Client: The target is the protein CTLA-2-beta-like, possibly one domain of it. Target sequence: MASASPSPDPSLDAEWQEWKRKYEKTYSQDEEGHRRMVWEENKKKIEEHNAEYEQGMASFCMGLNEFSDLPE
The binder is a nanobody, numbered straight along its chain. Starting sequence: QVQLQESGGGLVQPGGSLRLSCAASGSSFSIGSMGWYRQDPGKGRELVALIKSNGGTDYAGSVKGRFTISRDNAKNTVYLEMSSLKPEDTAVYYCNAATPLTRYYNAHFWGQGTQVTVSS

Computed backbone of the complex, before any changes:
Amino acid sequence: MASASPSPDPSLDAEWQEWKRKYEKTYSQDEEGHRRMVWEENKKKIEEHNAEYEQGMASFCMGLNEFSDLPE
Amino acid sequence: QVQLQESGGGLVQPGGSLRLSCAASGSSFSIGSMGWYRQDPGKGRELVALIKSNGGTDYAGSVKGRFTISRDNAKNTVYLEMSSLKPEDTAVYYCNAATPLTRYYNAHFWGQGTQVTVSS
């Protein structure tokens, strides 16, 4: 069971705190790490799509919402 | 694919009024919210007003009481009634439409922008 867990990207800390404040998120100590990683995954997918949007390859951009931290 | 067409911008004197319109077309999506953003000279882009499909609204503090957003859901059209206009309202106004793409993130569609200039 030993595996390298992805660690949060520190460059996203400020945006994470702002997103949590905007949507009034409160997490237990055990939960926040998992929610942050789910949120980062969704943000990465958004950024990949939005790069295509900026190149004119997509007709809309994507954005986070209040559920972007939810595990499937 | 949603396309947004803005209209109604122009030159107006301080204290005047304008009405902006934005029509969404080509939609295979159910539009959830529509709104207006602006980018004025010397300032960053900011939300001006937002209206949800259920009629709920939100306004920037700088325009509250002077601007009114409304929506015709049958036409997928949003309106911004601007009154008591001030020189600081000068900006390019962009229409935005947002809808859930998945449960976990939204699609955002933008218009090309319409210029509003408030000058004596």
Where does it sit?

Consultant: On a mixed surface. The target offers a helix with N42, K45 and I46, a strand with C61, M62 and G63, and loops with S59, F60, N65, F67, S68, L70, P71 and E72. Nearly all the binder's contacts come from its third loop, CDR3. L101, A107 and F109 rest on F60, and L101 also reaches M62. Y104 lies on F67, L70 and E72, and Y105 on N42, I46 and M62. The backbones of N106 and H108 pair with those of G63 and C61. Outside the loop, Q1 hydrogen-bonds to S59.

Client: How far can I trust all this?

Consultant: Both the structures and the binding outcomes are computed, not measured, so every effect on binding here is a prediction.

Client: Trial 1 is N106→Q. In CDR3, N106 pairs with the backbone of target G63 and hydrogen-bonds to N65. Is the substitution likely to be harmful to binding?

Consultant: Yes, likely harmful, by prediction, so the starting design remains the current lead. The model gives no trustworthy placement for Q106, so its contacts can't explain the result. Glutamine carries the same amide on a longer arm, which may not suit N65 as well.

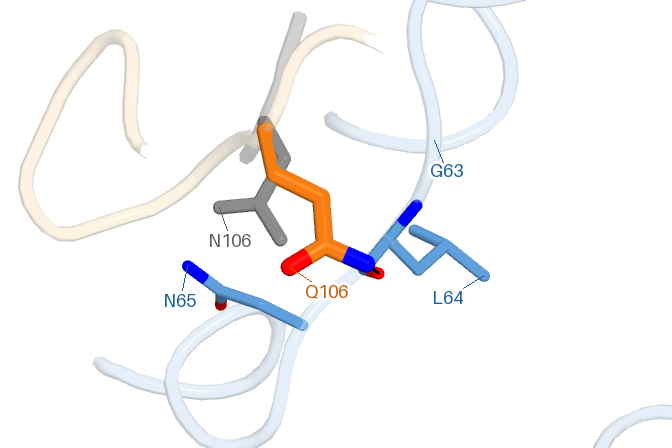
N106→Q in close-up, with the old side chain gray, the new one orange and target residues G63, L64 and N65 blue. These views use one predicted model apiece and draw its polar contacts as dashes; the text goes by what most predictions agree on, which may be fewer bonds.

Client: Trial 2 makes two changes in CDR3, Y104→N and H108→I. Y104 lies on F67, L70 and E72 while its backbone hydrogen-bonds to S68, and H108 pairs with the C61 backbone. Is the double variant an upgrade or a downgrade?

Consultant: An upgrade, the model predicts, and it becomes the current lead. The N104 side chain hydrogen-bonds to the backbone of F67, L70 and P71, and the S68 bond stays. I108 keeps its pairing and adds packing on C61, M62 and G63. Nearby, R103 gains a bond to the P71 backbone, and Y105 gains bonds to N42 and E72. A small polar residue facing exposed backbone and a greasy one along the strand both look suitable, but the trial can't divide the credit.

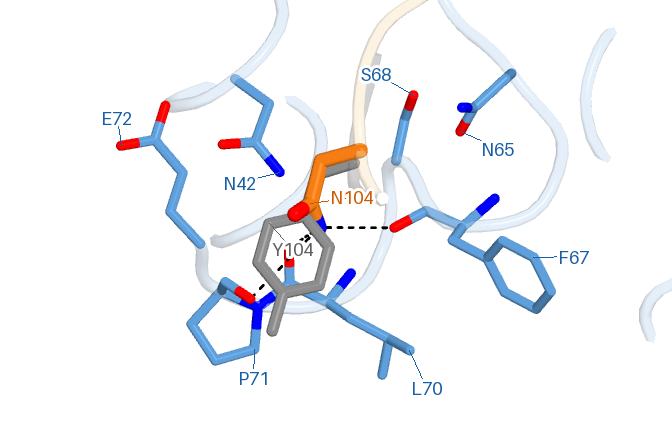
Y104→N in close-up, with target residues N42, N65, F67, S68, L70, P71 and E72.

Client: Trial 3 is L101→M. L101, early in CDR3, packs against F60 and M62. If this variant were made, would it lose grip on the target?

Consultant: Yes, its grip is expected to loosen, so the current lead stays. M101 still covers F60 but no longer M62, and Q1 stops packing on S59. Methionine is greasy too, but its more flexible chain may settle less firmly here.

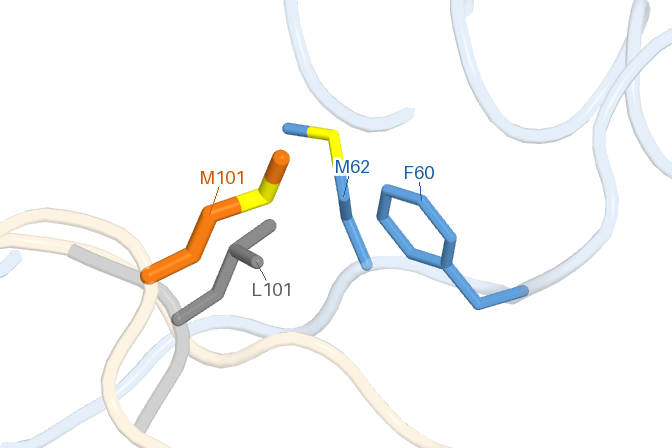
L101→M in close-up, with target residues F60 and M62.

Client: Trial 4 pairs L101→D with F109→Y. L101 covers F60 and M62, and F109, at the far end of CDR3, also packs on F60. Is this pair likely to be harmful to binding?

Consultant: Yes, and by a large margin in the predictions; the current lead is kept. Neither new residue has a placement worth trusting. A charged aspartate is a poor match for greasy F60 and M62, which may be much of the trouble, but the tyrosine's share can't be separated out.

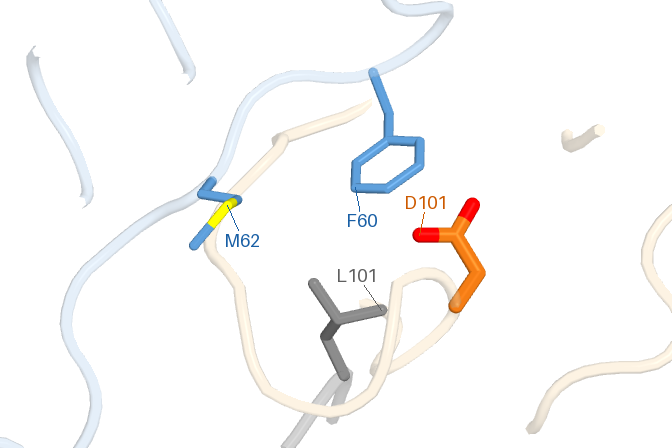
L101→D laid onto the earlier design's pose, with target residues F60 and M62.

Client: Trial 5 combines Y105→M and N106→G, mid-CDR3. In the current lead, Y105 hydrogen-bonds to N42 and E72 and packs on both, as well as on K45, I46 and M62. N106 pairs with the G63 backbone. Upgrade or downgrade?

Consultant: A downgrade, as modelled, and the current lead is unchanged. M105 still packs on N42, K45, I46 and M62 but loses E72 and both hydrogen bonds. G106 keeps the backbone pairing. Q1 lets go of S59, and N104 trades its bond to the F67 backbone for packing on F67. Glycine has no side chain to offer and may loosen the loop, though this trial doesn't show which change costs more.

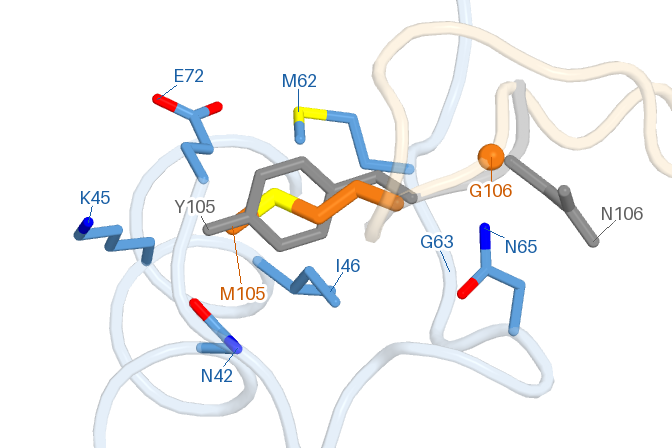
Y105→M and N106→G in close-up, with target residues N42, K45, I46, M62, G63, N65 and E72.

Client: Trial 6 returns to L101, which packs on F60 and M62, and makes it glutamine: L101→Q. Would this variant lose grip on the target?

Consultant: Yes, the predicted grip loosens, and the current lead holds its place. Q101 touches F60 but not M62, and Q1 loses all its contact with S59. A polar amide probably gains little from a greasy patch.

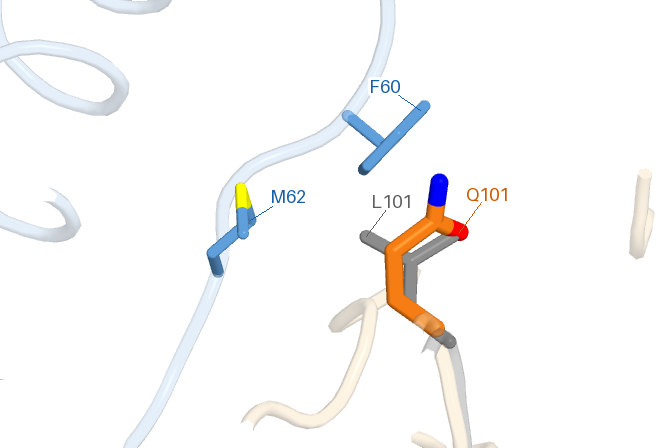
L101→Q in close-up, with target residues F60 and M62.

Client: Trial 7 moves to CDR2 with D58→Y. D58 has no steady contact with the target. Is the substitution likely to be harmful?

Consultant: No, likely neutral, so the current lead is not replaced. Y58 reaches the target's E18 with a hydrogen bond, while Q1 stops packing on S59. One modest gain against one modest loss could explain the predicted standstill.

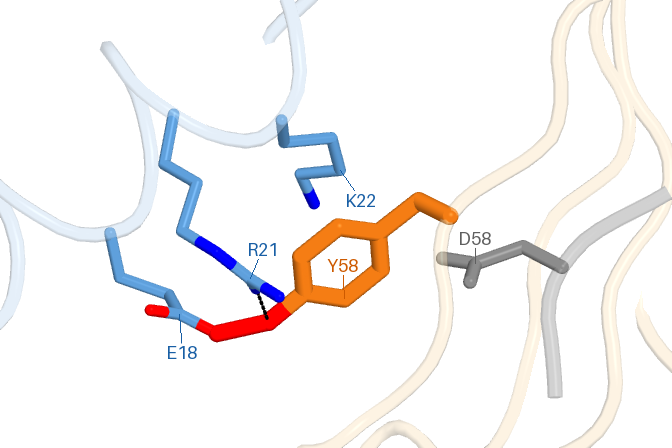
D58→Y in close-up, with target residues E18, R21 and K22.

Client: Trial 8 joins L50→I in CDR2 with N104→E in CDR3. L50 has no steady target contact. N104 hydrogen-bonds to the backbone of F67, L70 and P71, packs on E72, and bonds to S68 through its own backbone. Is the result an upgrade or a downgrade?

Consultant: Neither; the model calls it a sideways move, and the current lead stays. I50 still touches nothing steadily. E104 keeps the S68 bond, packs on P71 and E72, and bonds to the backbone of E72. It still has a polar group to offer the loop, which may be why little changes overall.

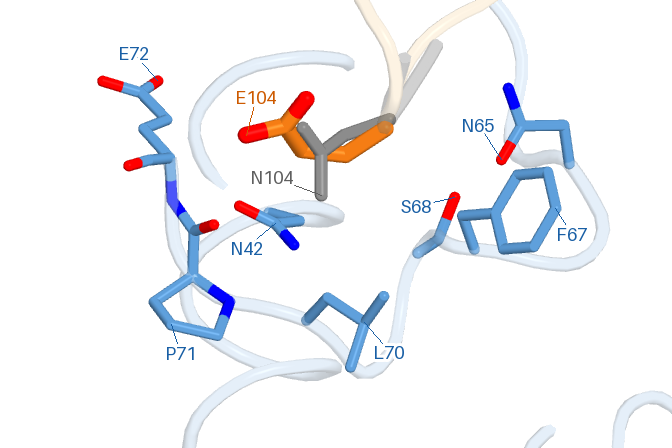
N104→E in close-up, with target residues N42, N65, F67, S68, L70, P71 and E72.

Client: Trial 9 tries an aromatic there, N104→F, in place of the asparagine that bonds to the backbone of F67, L70 and P71. Would the variant lose grip?

Consultant: Yes, its grip is predicted to loosen; the current lead carries on. F104 packs on F67, L70 and E72 and keeps the S68 backbone bond, but its side chain can't hydrogen-bond. R103 also loses its bond to the P71 backbone, and Y105 its bond to E72. The added greasy contact probably doesn't repay those polar losses.

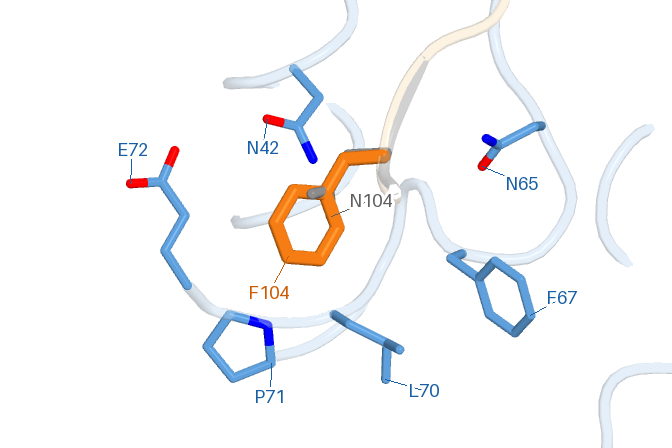
N104→F in close-up, with target residues N42, N65, F67, L70, P71 and E72.

Client: Trial 10 is Y105→W. Y105 hydrogen-bonds to N42 and E72 and packs on those two plus K45, I46 and M62. Is the substitution likely to be harmful to binding?

Consultant: Yes, likely harmful according to the model, and the current lead remains. W105 packs on the same five residues but makes neither hydrogen bond. The larger ring seems to give up polar contact without reaching anything new.

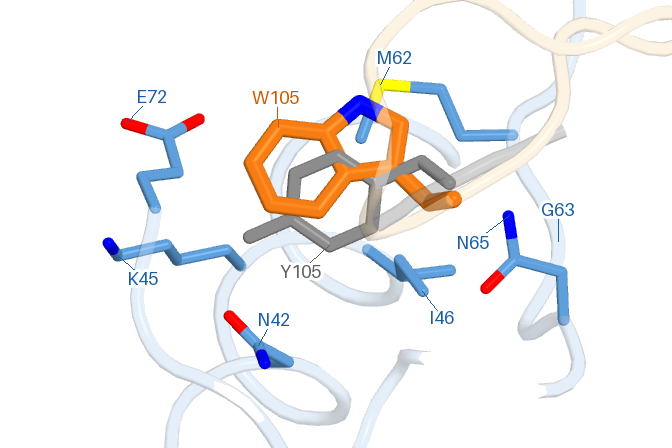
Y105→W in close-up, with target residues N42, K45, I46, M62, G63, N65 and E72.

Client: Trial 11 is N106→F. In the current lead, N106 is held by its backbone pairing with G63. Is the variant an upgrade or a downgrade?

Consultant: Neither; it is predicted to be a sideways move, and the current lead is retained. F106 keeps the pairing and packs on N65. That extra contact is with a polar residue, which may limit what an aromatic ring gains.

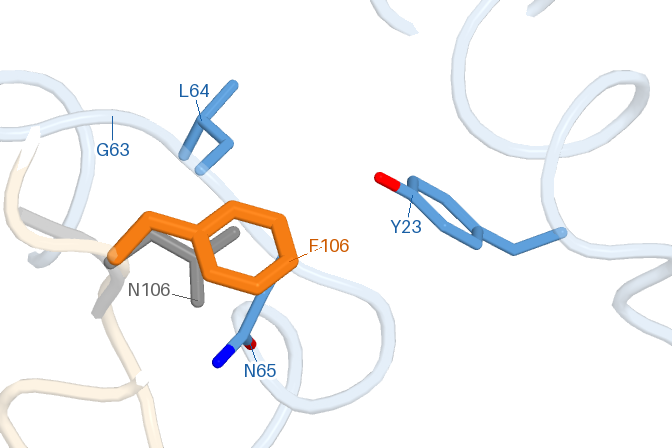
N106→F in close-up, with target residues Y23, G63, L64 and N65.

Client: Trial 12 is Y105→I. It removes the tyrosine that bonds to N42 and E72 and packs on them, K45, I46 and M62. Would this variant lose grip on the target?

Consultant: No, its grip is predicted to tighten, and it becomes the current lead. I105 packs on just I46 and M62. Around it, N104 gains a hydrogen bond to N42 and packing on F67 but drops its bonds to the backbone of F67 and P71. N106 now packs on N65, and Q1 stops packing on S59. A compact greasy side chain probably suits I46 and M62, while N104 takes over the bond to N42.

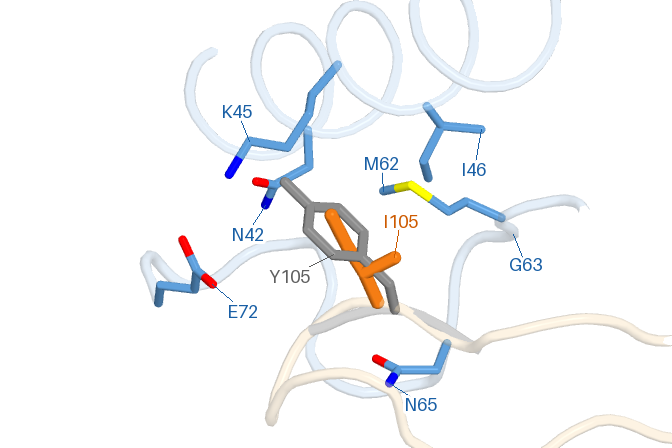
Y105→I in close-up, with target residues N42, K45, I46, M62, G63, N65 and E72.

Client: Trial 13 puts tyrosine back at 104, N104→Y, on this new lead. N104 now bonds to N42 and to the L70 backbone, packs on F67 and E72, and keeps its backbone bond to S68. Is the substitution likely to be harmful?

Consultant: Yes, likely harmful, by prediction, so the current lead stands. Y104 packs on F67 and L70 and keeps the S68 bond, but loses E72 and both side-chain hydrogen bonds. As with phenylalanine, the ring's packing seems not to make up for them.

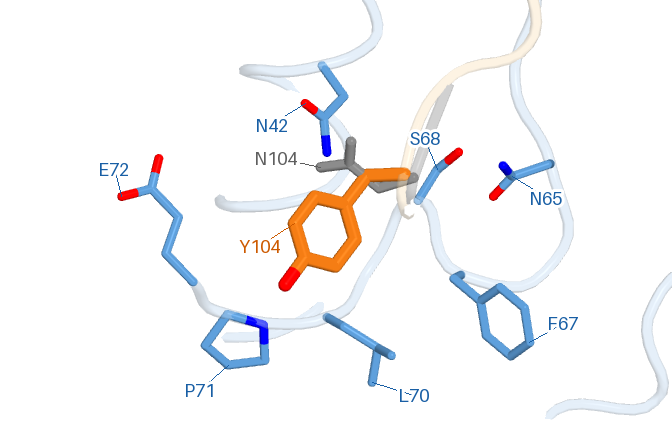
N104→Y in close-up, with target residues N42, N65, F67, S68, L70, P71 and E72.

Client: Trial 14 is N106→G, alone this time. N106 pairs with the G63 backbone, and hydrogen-bonds to and packs on N65. Upgrade or downgrade?

Consultant: A downgrade, in the model's estimate, and the current lead is unaltered. G106 keeps the backbone pairing but loses N65 entirely. With no side chain, glycine has nothing to lay against N65, and that probably matters.

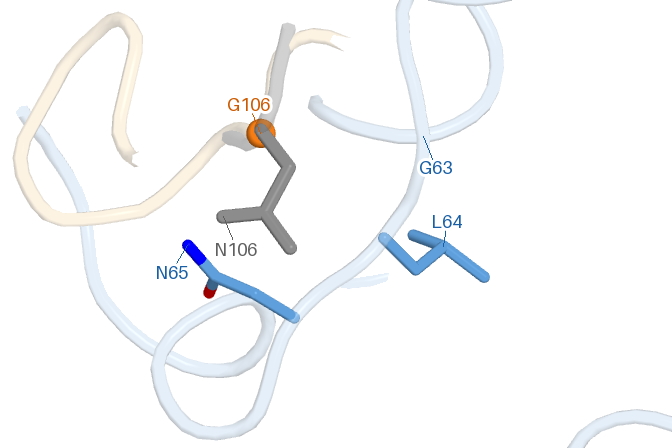
N106→G in close-up, with target residues G63, L64 and N65.

Client: Trial 15 makes two changes, N104→D and I108→T. N104 has the contacts just described for it, and I108 pairs with C61 while packing on C61, M62 and G63. Would the variant lose grip?

Consultant: Yes, its computed grip loosens; the current lead is kept. D104 retains only its backbone bond to S68, and T108 only its pairing with C61. R103 gains a bond to the L70 backbone. The smaller, more polar threonine probably covers the strand less well, but the two losses arrive together and can't be weighed apart.

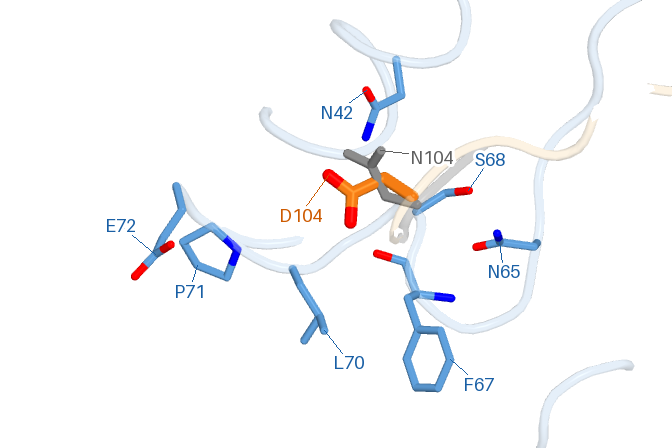
N104→D in close-up, with target residues N42, N65, F67, S68, L70, P71 and E72.

Client: Trial 16 is N106→M. N106 pairs with the G63 backbone, bonds to N65 and packs on it. Is the substitution likely to be harmful to binding?

Consultant: No, likely beneficial, the model predicts, and it becomes the current lead. M106 keeps the pairing and packs on G63 and N65, giving up the hydrogen bond to N65. I108 no longer packs on M62. A long, flexible, greasy side chain may cover this spot well enough to outweigh both losses.

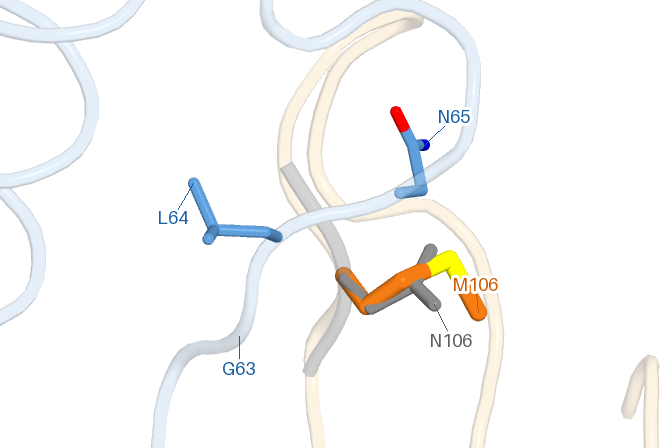
N106→M in close-up, with target residues G63, L64 and N65.

Client: So which design comes out on top?

Consultant: That last one, carrying Y104→N, Y105→I, N106→M and H108→I. It is predicted to bind far better than the start, though the modelled interface earns only moderate confidence. Final sequence: QVQLQESGGGLVQPGGSLRLSCAASGSSFSIGSMGWYRQDPGKGRELVALIKSNGGTDYAGSVKGRFTISRDNAKNTVYLEMSSLKPEDTAVYYCNAATPLTRNIMAIFWGQGTQVTVSS

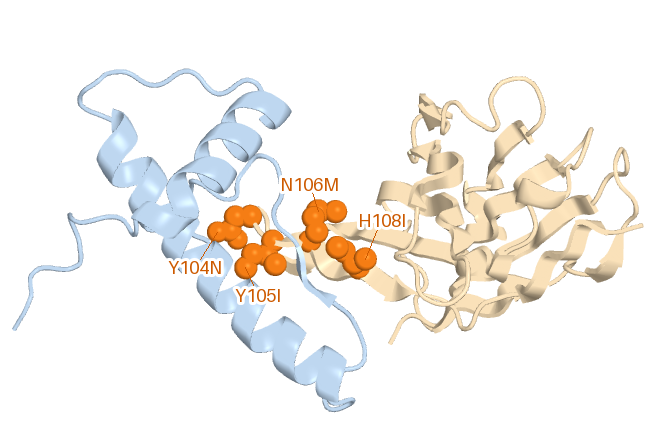
The whole final complex, target pale blue and binder pale orange, with the side chains that differ from the start as orange spheres.

Client: What does this target want from a binder?

Consultant: The predictions favor a CDR3 that pairs with the strand at C61 and G63 through its backbone and matches each side chain to its neighbors.

At 101, keep leucine against F60 and M62. Methionine and glutamine both do worse there, and aspartate belongs to the pair that fares worst. A107 and F109 also rest on F60; F109 was changed only within that pair, so its own weight is unknown.

At 104, favor a side chain that can hydrogen-bond to the 67–72 loop and N42. Asparagine serves well, and glutamate holds even alongside a CDR2 change. Avoid phenylalanine and tyrosine. Aspartate looks doubtful, though it was tried only together with I108→T.

At 105, favor compact, greasy isoleucine against I46 and M62 over tyrosine, and avoid tryptophan. Methionine was tried only alongside glycine at 106, so it remains unsettled.

At 106, methionine over G63 and N65 is the best choice seen. Phenylalanine merely matches asparagine, while glutamine and glycine do worse.

At 108, isoleucine along the strand is a reasonable choice, but every change there came with one at 104, so its own effect is unproven.

CDR2 offers little so far: tyrosine at 58 reaches E18 without a predicted gain. Overall, put greasy side chains over F60, I46 and M62, keep a hydrogen-bonding one facing the 67–72 loop, and don't assume that a bigger ring or a longer contact list means tighter binding.